The target is a thioredoxin domain-containing protein. Its site combines a largely hydrophobic helix face with neighbouring loops that offer polar side chains and exposed backbone.

Target sequence: MSGTTTVARKRTTRKTLLEPTSRETAEKYQAPRLEIPVTAERDHIEGPVNASLTLVEYGDYQCPYCGAAYPEVKKVQKELGSELRFVFRNFPLTNMHEHAMNAAETAEAASTQGKFWPMHDFLYEHQAALGDPSVALGYAKKLGLDTQRFEREIAQHMYQKRIKDDFMGGVRSGVNGTPTFYVNGVRHDEDAVAKALIEALNHTK

Starting nanobody: QVQLQESGGGLVQPGGSLRLSCAASGSIESYAGNGWYRQPPGKQREWVATILHDGFTIYADSVKGRFAISRDNAKNTVYLQMNDLKPEDTAVYYCNAFGERDSSWGQGTQVTVSS

Predicted structure:
Amino acid sequence: MSGTTTVARKRTTRKTLLEPTSRETAEKYQAPRLEIPVTAERDHIEGPVNASLTLVEYGDYQCPYCGAAYPEVKKVQKELGSELRFVFRNFPLTNMHEHAMNAAETAEAASTQGKFWPMHDFLYEHQAALGDPSVALGYAKKLGLDTQRFEREIAQHMYQKRIKDDFMGGVRSGVNGTPTFYVNGVRHDEDAVAKALIEALNHTK
Amino acid sequence: QVQLQESGGGLVQPGGSLRLSCAASGSIESYAGNGWYRQPPGKQREWVATILHDGFTIYADSVKGRFAISRDNAKNTVYLQMNDLKPEDTAVYYCNAFGERDSSWGQGTQVTVSS
């Protein structure tokens, strides 16, 4: 997966420039922590709500780097099983990605009908189609959603405040790009590939 | 990925002012926004202020009314004007740029507010 390698190279280079090089200096370094706690009443959680390991992603459905990270997250979930809860939060880069807000609204509209995760997965698996609302609508029909409600809520921007709140929570938490991961509440500054994420999650166990 | 370099830190008495600069090696207009963060001695890095691509600014409660973030796209530079400085503002200050690609962090500049 060439996209995963590209994300890993960029983050590794930036980390090398900013990270301490001695043991004593390294012990003083503190990566940004997640400012907005994970809660079951607000967050989209895949896996057991009380899992011992927590992975939070701030992501953009139109971002190709988030698209490349999507299969890596699936590998992490498969490997760690019920030990992991995965949390996705919206970080749409609307100045760069003209369909990112609509895609986030699409996932949120599906969420209120109990289908956040199937729609979340579909949006990443079909990033090239994010500009054609008939594609997500067709999948909403397949999922058995009330599609008149689904379309109305998206057209009325009912979920934009929630999405903007996610964005601002990410800004406050030190999100430095999409995707940004927090491993047990600590921003993950290493490669966003399954091996590195699993190692980071297990290290903070 | 642009490189960022903070400057303008120093020692100042309570009530004083400093202006921090964050110079980028290239265009910052391609990013969704820019932010300032700080790490007080022995504490976690915390958010201070953000300026979005459209110019909208947001501040942490602890600095509202005292700090002002601004950006000069022609100079690829982000600024933090800090007024009415207090001892609790003592920290290493970092800037960033965030967007589609992993953003870079600056190297940090020390601000010390001491009577």

Every structure and binding outcome here comes from computation rather than experiment. Numbering runs sequentially along each chain, and residues belong to the binder unless marked as the target's. Each variant is built on, and compared with, the best design so far, called the incumbent.

Could tryptophan in place of Phe98 and lysine in place of Arg101, both in CDR3, weaken the interaction?

Prediction: Yes, they likely weaken it. Lysine still lies against target Tyr65, but tryptophan loses target Val171 while keeping Phe91, Phe167 and Asn176. The binder shifts, and framework Tyr37 loses its hydrogen bond to the target backbone.

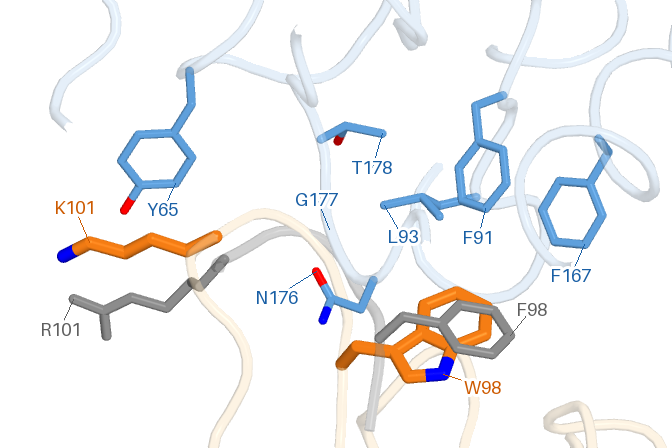
Trp98 and Lys101 near target Phe91 and Tyr65, with old side chains gray, new ones orange and target residues blue. These views use one predicted model apiece and draw its polar contacts as dashes; the text counts only contacts that most of the models share.

Suppose CDR3 had aspartate in place of Gly99. Would this be a poorer binder?

Prediction: Yes, a far poorer one. Glycine's backbone hydrogen-bonds to that of target Thr178. The variant has no reliable pose, so contacts cannot show whether the negative charge is to blame.

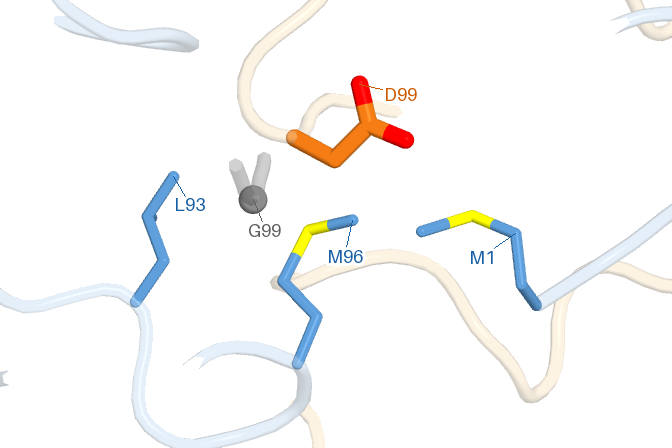
Asp99 with target Leu93 and Met96.

Does glutamine in place of Glu100, in CDR3, improve complementarity?

Prediction: No, binding worsens greatly. Glutamate nestles among target Pro64, Tyr65, Met96 and His97, hydrogen-bonding to the histidine. Glutamine is similar in shape, suggesting that charge matters, although this variant cannot be placed with confidence.

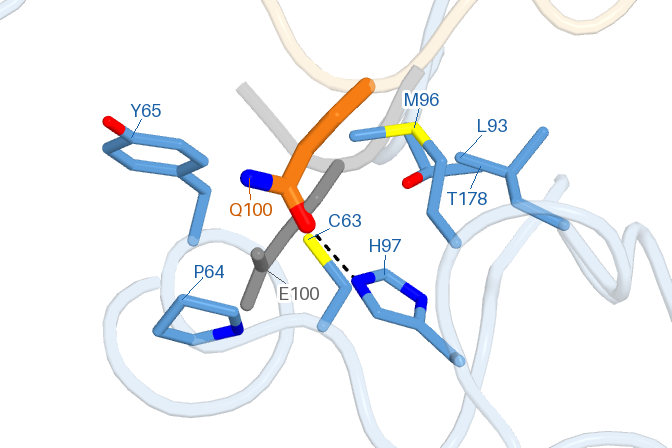
Gln100 with target Pro64, Tyr65 and His97.

Do arginine in place of Gly99, lysine in place of Arg101 and proline in place of Asp102 reduce binding?

Prediction: No, they increase it, and this CDR3 variant becomes the incumbent. The backbone at 99 now bonds to target Asn176 as well as Thr178. Lys101 stays on target Tyr65, and proline meets target Gly177 where aspartate had no stable partner, though Ser103 loses a hydrogen bond. Proline may stiffen the loop for backbone pairing, but the three contributions cannot be separated.

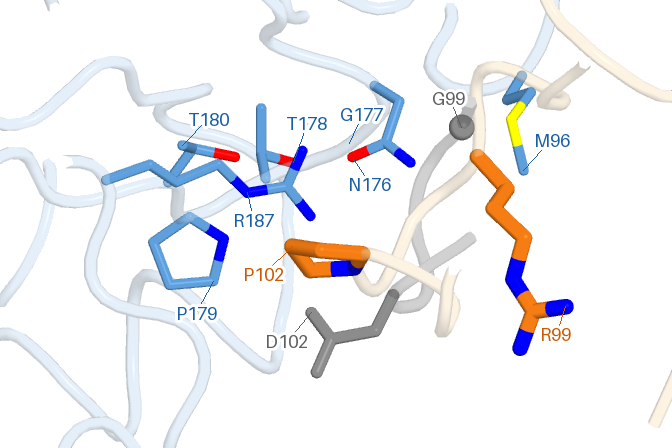
Arg99 and Pro102 with target Asn176, Gly177 and Thr178.

Does binding survive valine in place of Tyr31 and isoleucine in place of Asn34, both in CDR1?

Prediction: Yes, and it improves, so both carry forward. Valine keeps the backbone hydrogen bond to target Asn95, and neither residue at 34 steadily touches the target. The benefit may be indirect: in the shifted pose, Glu100 reaches target Cys63 and Lys101 pairs its backbone with that of target Thr178.

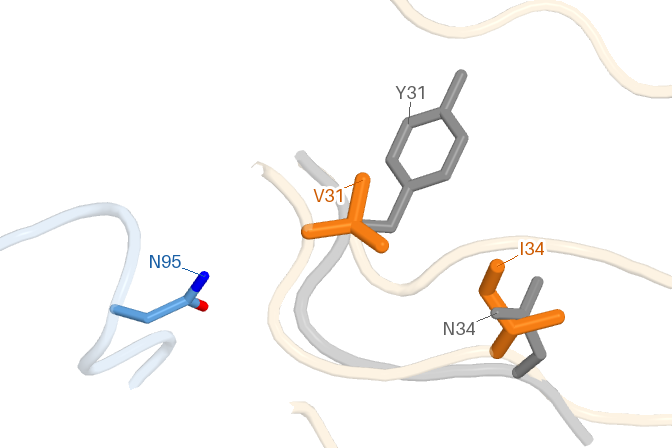
Val31 and Ile34 with target Asn95.

Could methionine in place of Thr50 in CDR2 and serine in place of Asn96 in CDR3 weaken the interaction?

Prediction: Yes, they likely do. Methionine extends beyond target Val171 to Phe167 and Met168, and serine hydrogen-bonds to target Asn176, which asparagine only grazed. However, Phe98 loses target Phe167, perhaps because methionine competes for that surface.

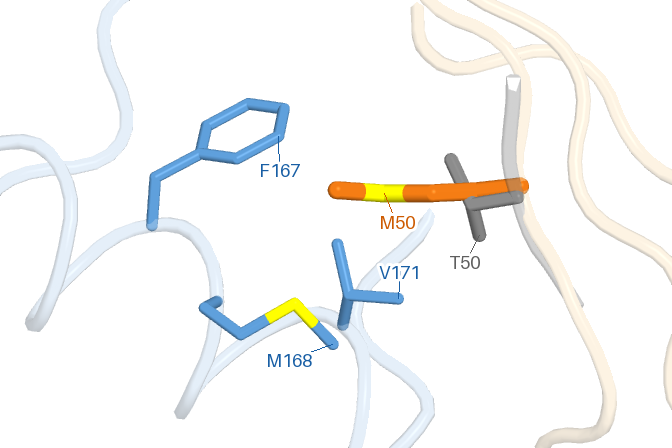
Met50 with target Phe167, Met168 and Val171.

Suppose there were valine in place of Ile34, tryptophan in place of Phe98 and arginine in place of Lys101. Would this be a poorer binder?

Prediction: No, about as good, and the incumbent stays. Position 34 still lacks a steady contact, and tryptophan again misses target Val171. Arg101 trades a backbone bond with target Thr178 for a hydrogen bond to target Tyr65. Gains and losses may cancel.

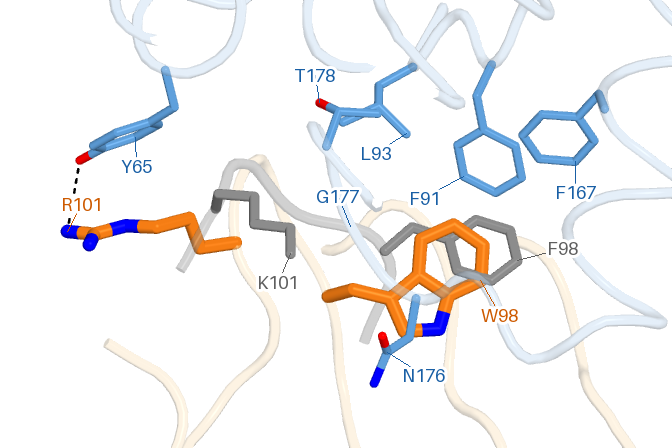
Trp98 and Arg101 with target Phe91, Phe167 and Tyr65.

Do isoleucine in place of Thr50, methionine in place of Leu52 and asparagine in place of Phe98 improve complementarity?

Prediction: No, binding worsens sharply. The original CDR2 and CDR3 residues together cover target Phe91, Phe167 and Val171. Small, polar asparagine plausibly suits this greasy patch poorly, but no dependable pose emerges to support that reading.

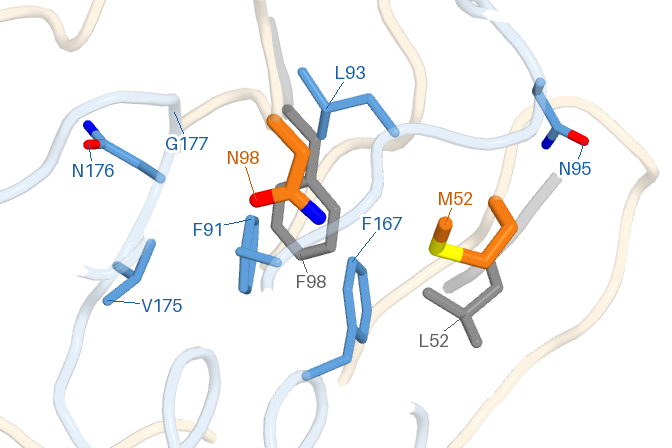
Asn98 and Met52 with target Phe91 and Phe167.

Do arginine in place of Phe98, serine in place of Arg99 and arginine in place of Lys101 reduce binding?

Prediction: Yes, greatly. Serine keeps both backbone bonds at 99, while position 101 again swaps its bond to target Thr178 for one to Tyr65. Arg98 bonds to the backbone of target Val175 but abandons Phe167. Placing a charge among hydrophobic residues may be costly.

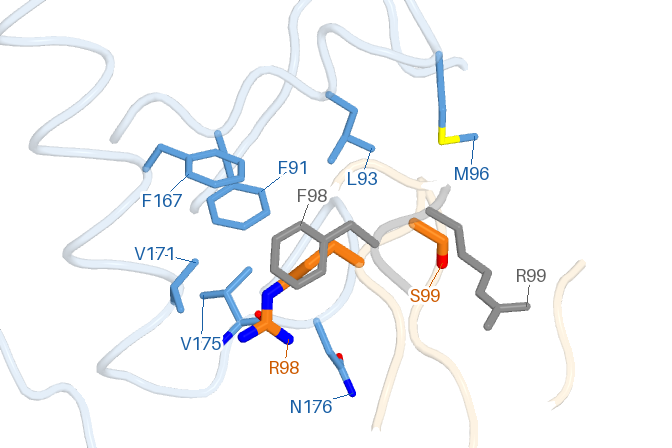
Arg98 and Ser99 with target Phe91, Val175 and Asn176.

Does binding survive phenylalanine in place of Glu100 intact?

Prediction: No, it weakens. The ring keeps target Tyr65 and Met96 but loses Cys63, Pro64 and the hydrogen bond to His97, which it has no polar group to replace. Binder Lys64 also comes near the like-charged target Arg172.

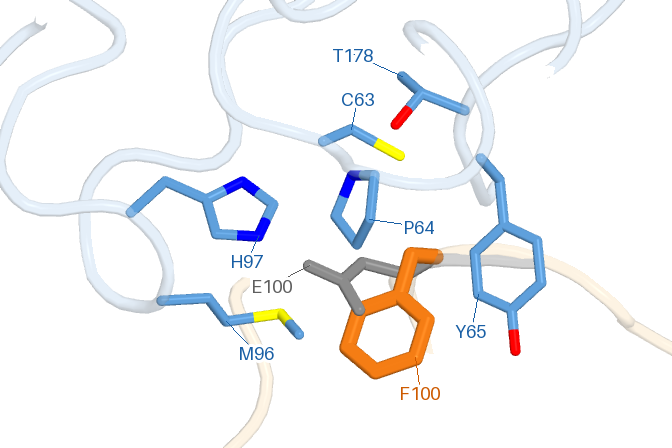
Phe100 with target Tyr65, Met96 and His97.

Could glutamine in place of Glu100 weaken the present incumbent's interaction?

Prediction: Yes, it likely does. This time the hydrogen bond to target His97 persists, but contact with target Cys63 goes, and Tyr37 leaves target Gly174. A neutral amide is probably a weaker partner for the histidine than a carboxylate.

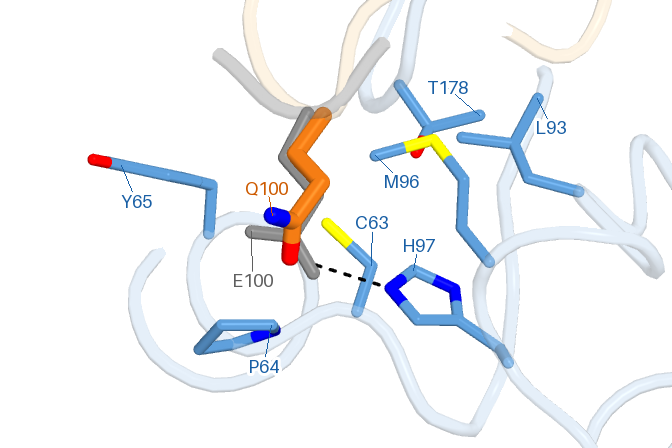
Gln100 with target Cys63 and His97.

Suppose there were alanine in place of Glu29, valine in place of Leu52 and tryptophan in place of Phe98. Would this be a poorer binder?

Prediction: Yes, a much poorer one. CDR1 position 29 only brushes target Asn95 either way, and tryptophan here retains phenylalanine's partners. The shorter valine no longer reaches target Phe167, a plausible cause that this variant does not isolate.

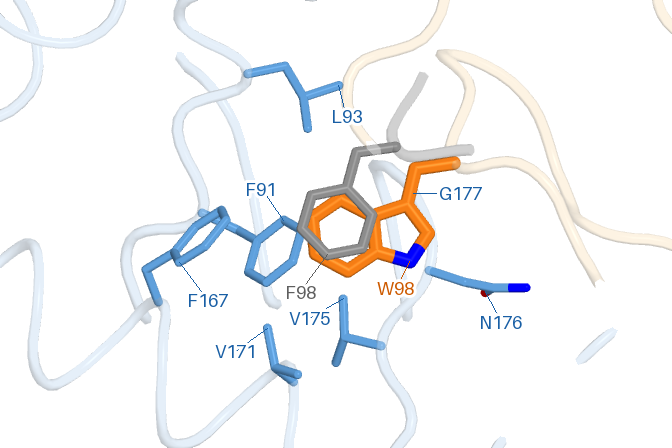
Trp98 with target Phe91, Phe167 and Val171.

Do phenylalanine in place of Ile58 in CDR2 and threonine in place of Pro102 improve complementarity?

Prediction: No, binding worsens markedly. Either residue at 58 rests on target Met168. Threonine skims target Asn176, Pro179, Thr180 and Arg187, whereas proline has no stable contact in this incumbent. Contacts explain little here; lost loop rigidity or the ring's bulk may matter.

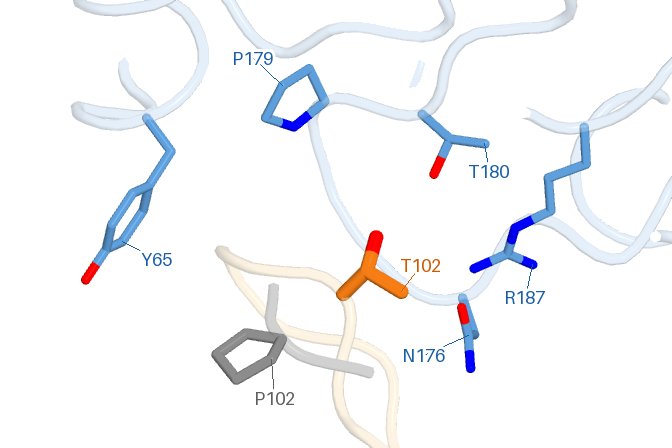
Thr102 with target Asn176, Pro179, Thr180 and Arg187.

Does restoring tyrosine in place of Val31 reduce binding?

Prediction: No, it increases it, giving a new incumbent. A backbone bond to target Asn95 gives way to packing against target Met96, a good partner for an aromatic ring. This points to Ile34 as the source of the earlier CDR1 gain.

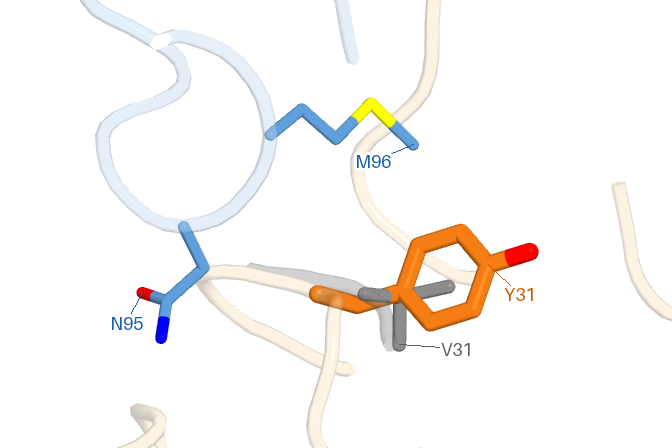
Tyr31 with target Asn95 and Met96.

Does binding stay intact with tyrosine in place of Glu29, aspartate in place of Tyr31 and glycine in place of Ala32?

Prediction: No, it weakens. All three new CDR1 residues merely graze target Asn95, and the ring's contact with target Met96 disappears. New hydrogen bonds from framework Gln39 and Arg45 to target Gln30 apparently do not compensate.

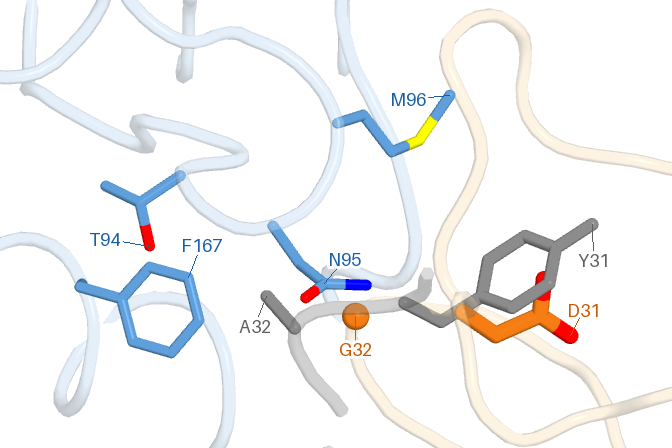
Asp31 and Gly32 with target Asn95 and Met96.

Could tryptophan in place of Phe98 and aspartate in place of Pro102 weaken the interaction?

Prediction: Yes, likely by a wide margin. Position 98 loses target Phe167 and Val171, position 102 leaves target Gly177, and Arg99 loses both backbone bonds. A larger ring on a more flexible loop may pull CDR3 out of register.

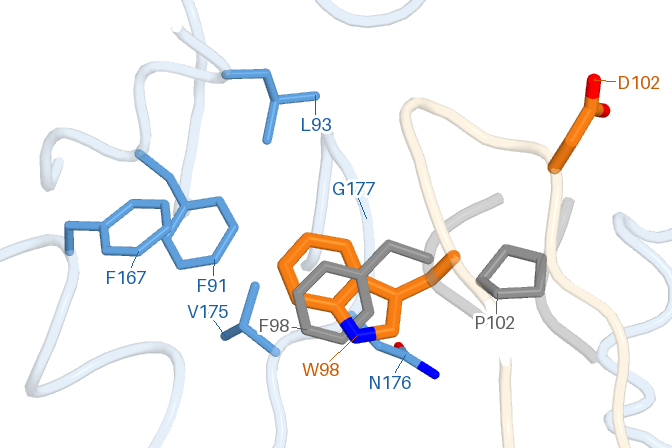
Trp98 and Asp102 with target Phe91, Asn176 and Gly177, the old binder overlaid on the new pose.

Suppose there were valine in place of Ala32 and serine in place of Phe98. Would this be a poorer binder?

Prediction: Yes, a far poorer one. Valine settles against target Leu93, Asn95 and Phe167, where alanine made only light contacts. Serine hydrogen-bonds to target Asn176 but gives up Phe91, Phe167 and Val171. Losing that hydrophobic cover probably outweighs the gains.

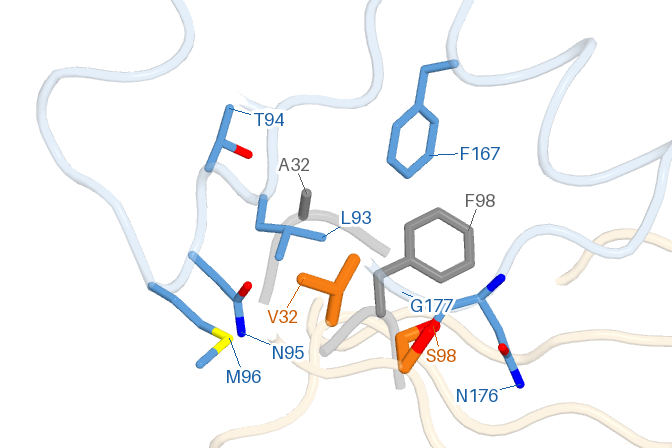
Ser98 and Val32 with target Leu93, Phe167 and Asn176.

The best design overall carries Ile34, Arg99, Lys101 and Pro102, with Tyr31 restored. It has a confidently modelled interface and is predicted to bind far better than the starting nanobody.

Final sequence: QVQLQESGGGLVQPGGSLRLSCAASGSIESYAGIGWYRQPPGKQREWVATILHDGFTIYADSVKGRFAISRDNAKNTVYLQMNDLKPEDTAVYYCNAFREKPSSWGQGTQVTVSS

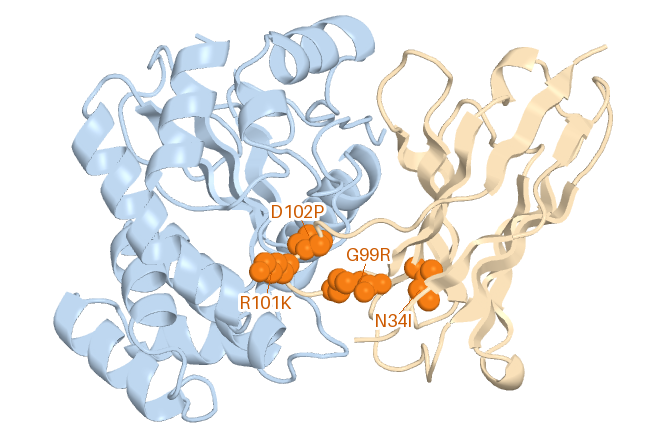
The final complex, target pale blue and binder pale orange, with side chains that differ from the start as orange spheres.

The predictions favor a binder centred on CDR3, with phenylalanine at 98 covering target Phe91, Phe167 and Val171, and glutamate at 100 meeting target His97. Arg99, Lys101 and Pro102 are favored as a set, which pairs the loop's backbone with target Asn176 and Thr178. In CDR1, they favor tyrosine at 31 against target Met96 and isoleucine at 34, which seems to act indirectly. Thr50, Leu52 and Ile58 supply moderately sized side chains for the target helix.

They argue against polar or charged residues at 98, neutral replacements at 100 and aspartate at 99. Tryptophan at 98 never features in an improvement, and variants that shorten Leu52 or remove Pro102 fare badly, though always alongside other substitutions. Extra hydrogen bonds are not expected to make up for lost hydrophobic packing at this site.